Recognition of a bacterial SDR family oxidoreductase by a nanobody

The target was a bacterial oxidoreductase of the short-chain dehydrogenase/reductase (SDR) family. Its sequence, possibly a single domain of the protein, was: MKKHGKGRIINITSIAAKNGGGVGSIAYAASKGGVSTLTKGLAKDLIEYNILVNAIAPGVISTPFHDKYSTLEQRAKMVEQIPMGREGTPEETVGSILFLASKHANYITGEIIEVNGGQLMS

The site was a largely hydrophobic surface formed by strands and neighboring helices, bordered by polar loop residues. The starting nanobody was: QVQLQESGGGLVQAGGSLRLSCAASGRTFSILTMGWFRKAPGKEREFVAAIELILDTTYYADSVKGRFAFSRDNAKNTVYLQMNSLKPEDTAVYYCVASPYIILYSGFEELYHYWGQGTQVTVSS

The predicted pose of the binder on its target:
């Protein structure tokens, strides 16, 4: 009765959920920590409905907003903490979402995939 | 907060068409799925359709598949539900809904955090 198909929920949390975020970002980091915890709780609560619940945790992603408001010096400092030596692109977050939406993730629920160029390894 | 404002409801003859609109305002950057539920007199609220906004994935209830179509205008934070080949059983209050989750293939109403006021659609024979 409770299983009528396979559903997927993919939350967007952040590297800040684990590292606390940048200076002055404590409220943002706390809210993203909440999303990370919620992902795990929903995964347990919704499995009886055949719904898988996962998340991605982006790191530093290059967006038009960041490009417009960041100096070259600020961006260089952000990248120093990233082993891959660059910001990610928005397109580079989509792959993890597609994977989690696919049949190849059928045994994955409650997982948070870090997408951060190696900035945080957990 | 997110506010949802529906429009486009009304009275239409069976076989006719209507287009519902839902405009989102407020903290719209957090919305990742939008959709529609409906409530007919004497019946429980039911899922109609949704669009997930990252992958542009749509999902329709079986009762409306092939007759209803989703579209959107990202510049205006607006989604549309084109309702064709309307039947008397489509008569209901239609609610625009939104969620901060990427929701795929699920009409589970508890996943939708924001609800509009509803717009009446009446299909006469």
């Amino acid at each position: 009765m409770k299983k009528h198909g396979k559903g997927r929920i993919i939350n967007i949390t952040s590297i800040a959920a684990k590292n606390g975020g940048g200076v002055g970002s404590i409220a943002y980091a706390a809210s993203k920590g909440g999303v990370s915890t919620l992902t795990k709780g929903l995964a347990k609560d919704l499995i009886e409905y055949n719904i898988l619940v996962n998340a991605i945790a982006p790191g530093v992603i290059s967006t038009p907003f960041h490009d417009k408001y960041s100096t070259l010096e600020q961006r260089a400092k952000m990248v120093e903490q990233i082993p891959m030596g660059r910001e990610g692109t928005p397109e580079e977050t989509v792959g993890s979402i597609l994977f989690l939406a696919s049949k190849h993730a059928n045994y994955i629920t409650g997982e948070i995939i870090e997408v951060n160029g190696g900035q945080l390894m957990s | 907060q997110v506010q949802l404002q529906e429009s486009g409801g009304g009275l239409v003859q069976a076989g006719g068409s209507l287009r519902l609109s839902c405009a989102a305002s407020g903290r719209t950057f957090s919305i990742l799925t939008m959709g529609w539920f409906r409530k007919a007199p004497g019946k429980e609220r039911e899922f109609v359709a949704a669009i997930e906004l990252i992958l542009d994935t749509t999902y329709y209830a079986d009762s409306v598949k092939g007759r209803f179509a989703f579209s959107r205008d990202n510049a205006k934070n607006t989604v549309y539900l084109q309702m064709n080949s309307l039947k008397p059983e489509d008569t209901a209050v239609y609610y625009c809904v939104a969620s901060p989750y990427i929701i795929l293939y699920s009409g589970f109403e508890e996943l939708y955090h924001y609800w509009g006021q509803g717009t009446q659609v009446t299909v006469s024979s």

All structures and outcomes described here were computed, and none was measured. Numbering runs sequentially along each chain and follows no antibody scheme.

In the starting model, the binder's CDR3 loop made backbone hydrogen bonds with target Arg8 and Ile10, while CDR1 and CDR2 touched nearby aliphatic residues. Each candidate was built from, and compared with, the best design so far, called the template.

The first candidate carried p.Ser106Asp in CDR3, where serine grazed target Ile51. It was disfavored by the calculation. No reliable pose emerged, perhaps because a carboxylate is poorly accommodated beside a hydrocarbon side chain.

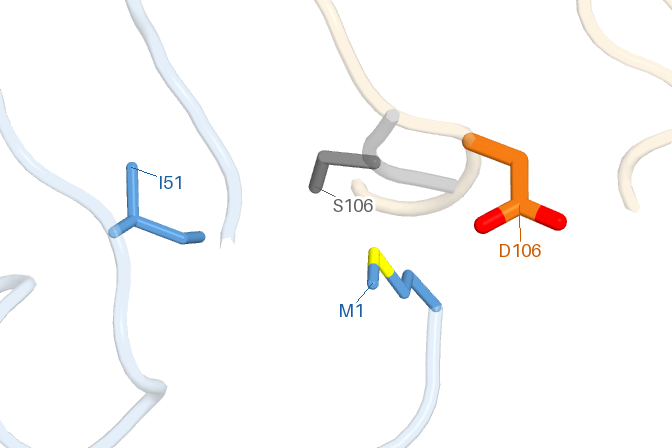
The p.Ser106Asp substitution near target Met1 and Ile51, with the old side chain gray, the new one orange and target residues blue. These views use one predicted model apiece and draw its polar contacts as dashes; the text follows the consensus of the predictions, so the two can differ.

In CDR2, p.Leu55Gly removed a side chain that rested on target Ile97 and Leu98. The calculation strongly disfavored this candidate and could not place it with confidence. Glycine probably left that helical patch uncovered and may also have loosened the loop.

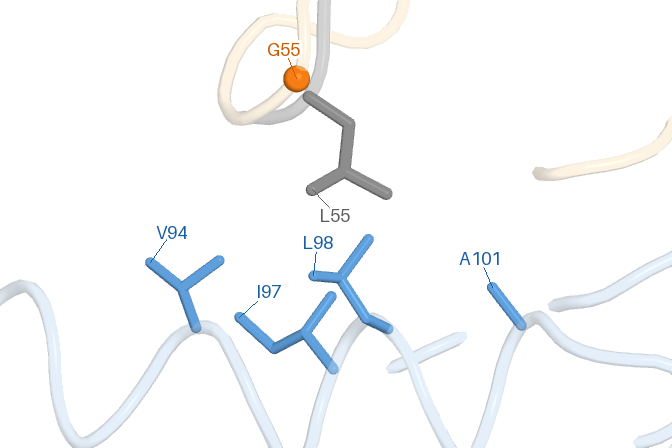
The p.Leu55Gly variant overlaid on the template pose, with target Val94, Ile97, Leu98 and Ala101.

The substitution p.Ile102Asp altered a CDR3 residue that hydrogen-bonded to the backbone of target Ile10 and packed against Ile10 and Ile97. It was heavily disfavored, leaving no dependable model of the complex. Burying a charge between isoleucines would be expected to cost hydration with little in return.

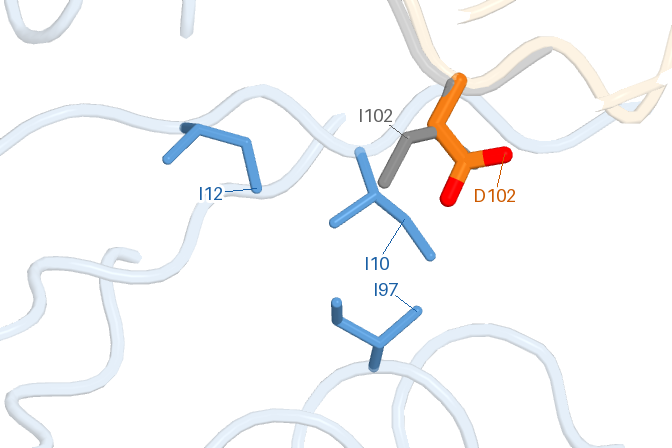
The p.Ile102Asp variant overlaid on the template pose, with target Ile10, Ile12 and Ile97.

With p.Tyr105Glu, an acid replaced a CDR3 ring that brushed target Lys6 and Gly7. The calculation disfavored the change, and the pose became uncertain. The nearby lysine might have suggested a salt bridge, and the tyrosine's faint contacts did not explain the loss.

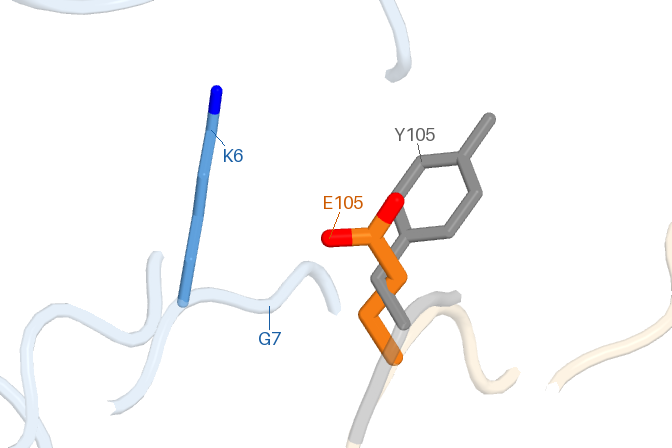
The p.Tyr105Glu substitution beside target Lys6 and Gly7.

Next, p.Leu104Asp replaced a CDR3 leucine that lay against target Arg8 and Ala101 and shared a backbone hydrogen bond with Arg8. This candidate was strongly disfavored and had no trustworthy pose. Despite the arginine's charge, the position appeared to call for nonpolar packing.

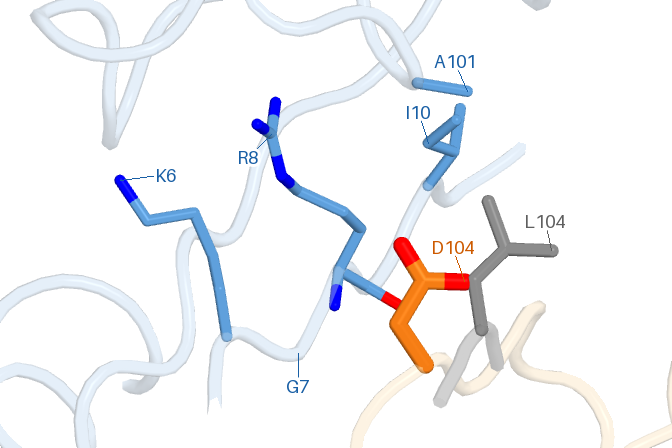
The p.Leu104Asp variant overlaid on the template pose, with target Lys6, Gly7, Arg8, Ile10 and Ala101.

Another candidate combined p.Leu55Tyr, at the contact with target Ile97 and Leu98, and p.Ser106Asp, at the light contact with target Ile51. The pair was disfavored by a wide margin and could not be reliably positioned. Since the aspartate alone had cost less, tyrosine probably added a penalty, possibly through its bulk.

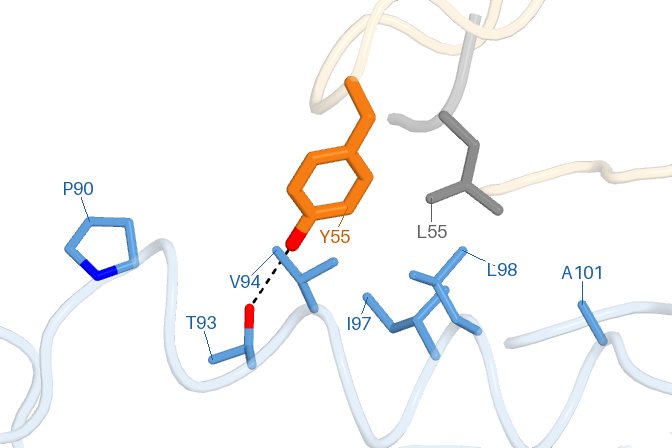
The p.Leu55Tyr substitution near target Val94, Ile97, Leu98 and Ala101.

The substitution p.Pro100Asp changed a CDR3 proline that had no persistent contact with the target. It was favored by the calculation and entered the template. Aspartate made no steady contact either, so the benefit may have been indirect, perhaps from releasing proline's backbone constraint just ahead of the strand-pairing segment.

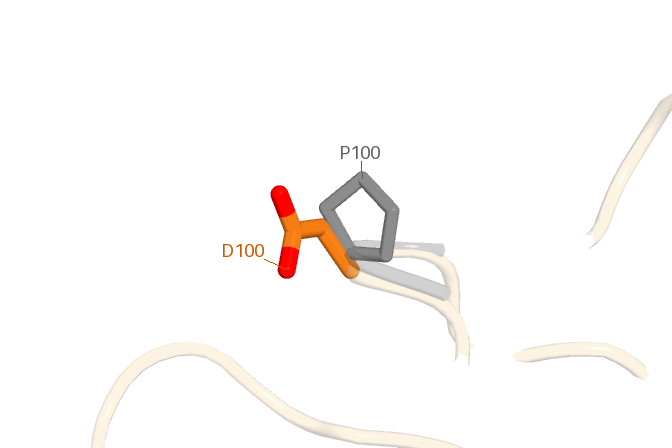
The p.Pro100Asp substitution, with no target residue close enough to draw.

On this template, p.Leu111Phe enlarged a CDR3 side chain that touched target Ile9. The calculation was essentially indifferent, and leucine stayed. Phenylalanine kept that contact and reached target Leu46 and Ile51, while binder Asp62 met target His4 and binder Phe108 met target Lys2. However, binder Tyr101 lost target Leu42 and binder Phe108 lost target Leu46, suggesting that packing had merely been redistributed.

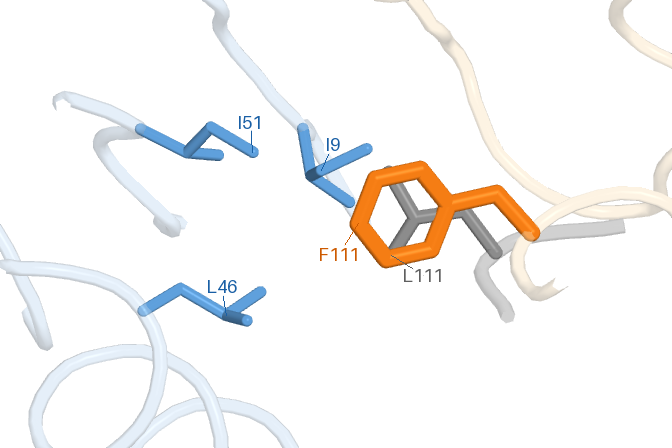
The p.Leu111Phe substitution among target Ile9, Leu46 and Ile51.

The CDR3 serine that now skimmed target Gly7 and Ile51 was exchanged in p.Ser106Pro. The calculation strongly disfavored it and gave no convincing pose. Proline restricts the backbone and lacks an amide hydrogen, either of which could have distorted the loop.

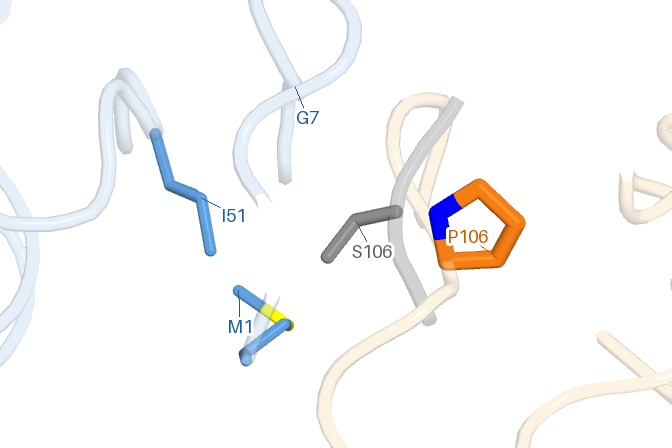
The p.Ser106Pro variant overlaid on the template pose, with target Met1, Gly7 and Ile51.

In CDR2, p.Tyr59Leu replaced a tyrosine in marginal contact with target His4. This candidate was disfavored. Leucine found no steady partner, although binder Ile102 gained contact with target Ile12 and binder Tyr105 with target Arg8. The longer aromatic side chain may have been better able to reach the histidine.

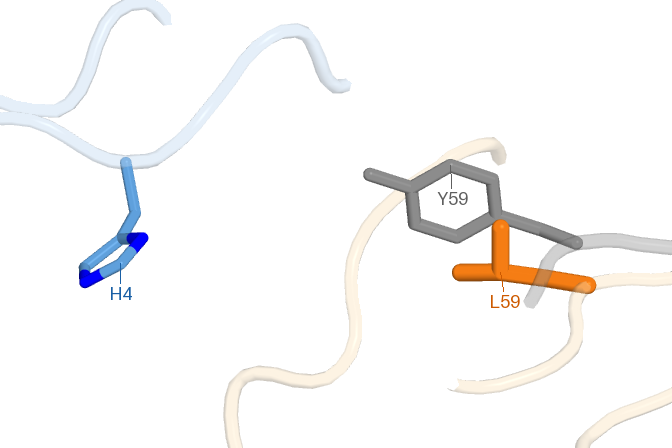
The p.Tyr59Leu substitution near target His4.

Two CDR3 substitutions then came together: p.Leu104Ile, where leucine met target Arg8 and Ala101, and p.Ser106Val, where serine lightly touched target Gly7 and Ile51. The calculation favored the pair, and both were carried forward. Binder Ile104 kept the backbone bond to target Arg8 but lost leucine's packing, while Val106 settled against target Gly7 and Ile51. Binder Tyr59 also closed on target His4. Fuller nonpolar contact by valine was a plausible cause, but neither substitution was tested alone.

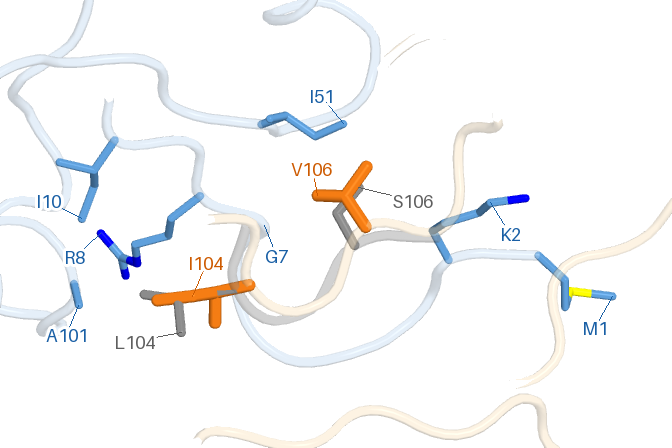
The p.Leu104Ile and p.Ser106Val substitutions near target Gly7, Arg8, Ile10, Ile51 and Ala101.

Also in CDR3, p.Ile104Tyr, at the backbone bond to target Arg8, was paired with p.Phe108Leu, which removed a ring lying against target Lys2, Tyr49 and Ile51. Together they were heavily disfavored, with no secure pose. Crowding by tyrosine, loss of aromatic packing, or both could have been responsible.

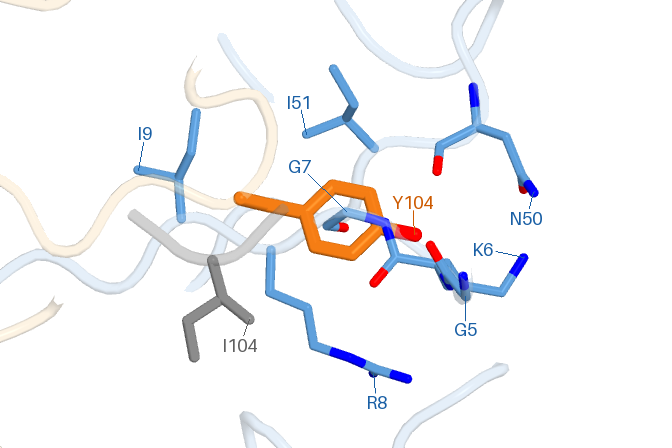
The p.Ile104Tyr substitution overlaid on the template pose, near target Lys6, Gly7, Arg8, Ile9 and Ile51.

The substitution p.Tyr101Met replaced a CDR3 ring that contacted target Ile9, Asn11, Leu38 and Leu42. Favored by the calculation, this candidate became the template. Methionine retained only the contacts with target Ile9 and Leu42. Its flexible, nonpolar chain may have fitted them more comfortably, though the contacts alone did not account for the gain.

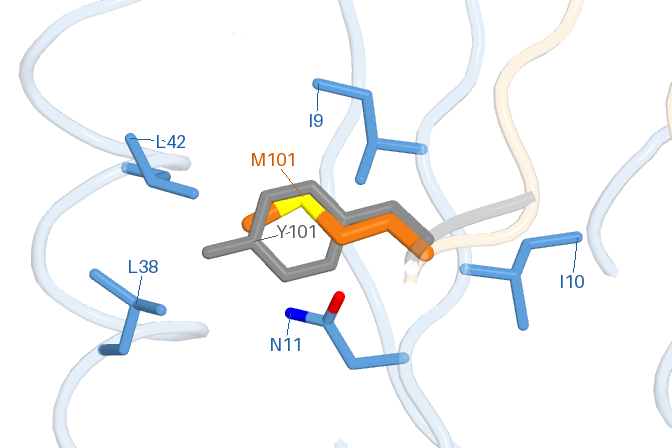
The p.Tyr101Met substitution among target Ile9, Ile10, Asn11, Leu38 and Leu42.

A further candidate joined p.Ile102Asp, at the contact with target Ile10 and Ile97, to p.Tyr105Met, where tyrosine grazed the target from His4 to Gly7. The calculation strongly disfavored it, and its placement was unresolved. The aspartate had been similarly damaging alone, so little could be inferred about methionine.

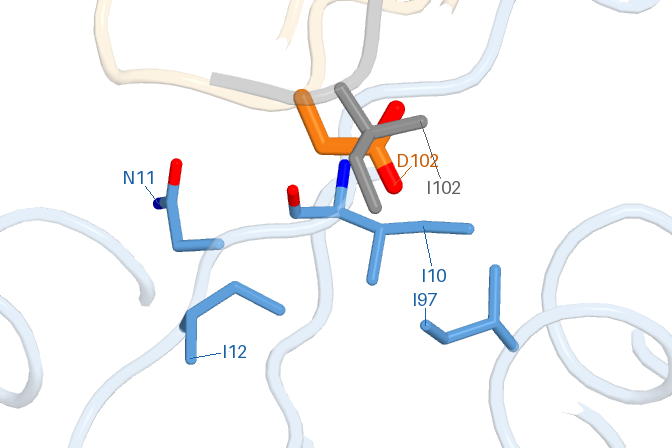
The p.Ile102Asp substitution overlaid on the template pose, with target Ile10, Asn11, Ile12 and Ile97.

In p.Ile102Pro, proline replaced the same isoleucine, with its backbone bond to target Ile10 and packing against Ile10 and Ile97. It was disfavored by a large margin and yielded no credible pose. Although nonpolar, proline cannot donate a backbone hydrogen bond and probably disrupted the strand pairing.

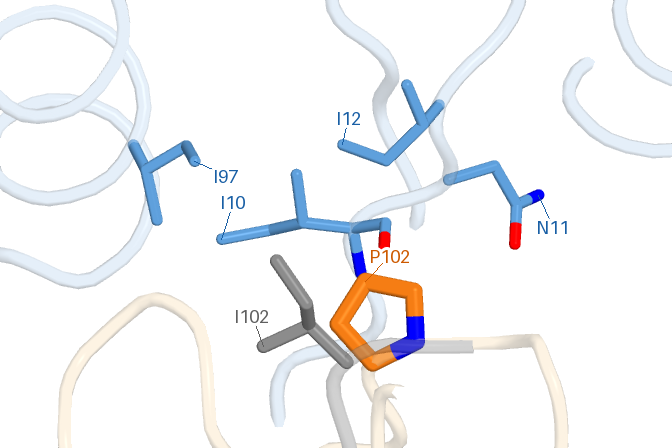
The p.Ile102Pro variant overlaid on the template pose, with target Ile10, Asn11, Ile12 and Ile97.

The CDR1 substitution p.Leu32Phe, at the contact with target Ile12, was combined with p.Ile102Leu, facing target Ile10 and Ile97. The calculation strongly disfavored the combination and produced no reliable complex. Phenylalanine may have been too large, or the strand pairing may have depended on isoleucine's beta-branching, but the effects could not be separated.

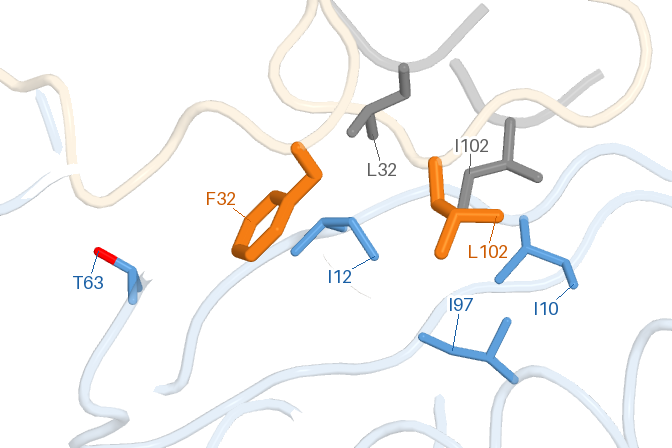
The p.Leu32Phe and p.Ile102Leu substitutions with target Ile10, Ile12, Thr63 and Ile97.

The best design overall carried p.Pro100Asp, p.Tyr101Met, p.Leu104Ile and p.Ser106Val. It was strongly favored over the starting nanobody, and its interface was predicted with confidence. Its sequence was: QVQLQESGGGLVQAGGSLRLSCAASGRTFSILTMGWFRKAPGKEREFVAAIELILDTTYYADSVKGRFAFSRDNAKNTVYLQMNSLKPEDTAVYYCVASDMIIIYVGFEELYHYWGQGTQVTVSS

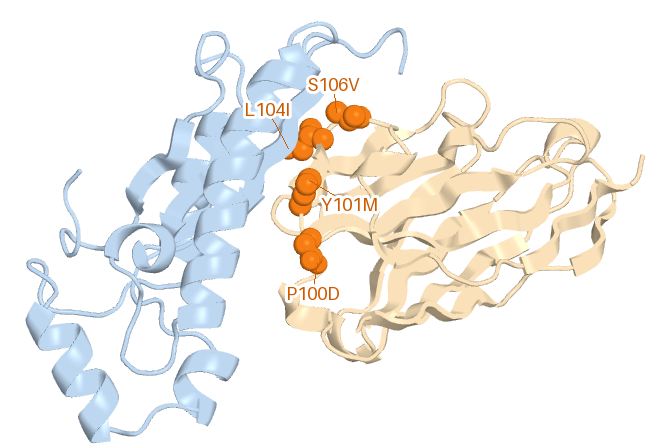
The final complex, with the target pale blue, the binder pale orange and side chains differing from the start as orange spheres.

Against this target, the predictions favored a CDR3 that paired with the target strand, binder Ile102 to target Ile10 and binder Ile104 to target Arg8, surrounded by nonpolar side chains of moderate size. Methionine was preferred at binder position 101, isoleucine at 102, and isoleucine with valine at 104 and 106, while aspartate outperformed proline at the noncontacting position 100. Binder Ile54 and Leu55 covered the target helix around Ile97, and binder Leu32 and Leu111 met target Ile12 and Ile9, respectively. Aromatic residues completed the rim, binder Tyr59 against target His4 and binder Phe108 against target Met1, Tyr49 and Ile51.

The predictions argued against acidic residues at binder positions 102, 104, 105 and 106, proline at 102 or 106, glycine at 55 and leucine at 59. Aromatic rings at 32, 55 and 104, and leucine at 102 or 108, were suspect, though tested only in pairs. Extra contacts did not by themselves improve predicted binding, which seemed to depend more on well-fitted hydrophobic side chains around an intact backbone pairing.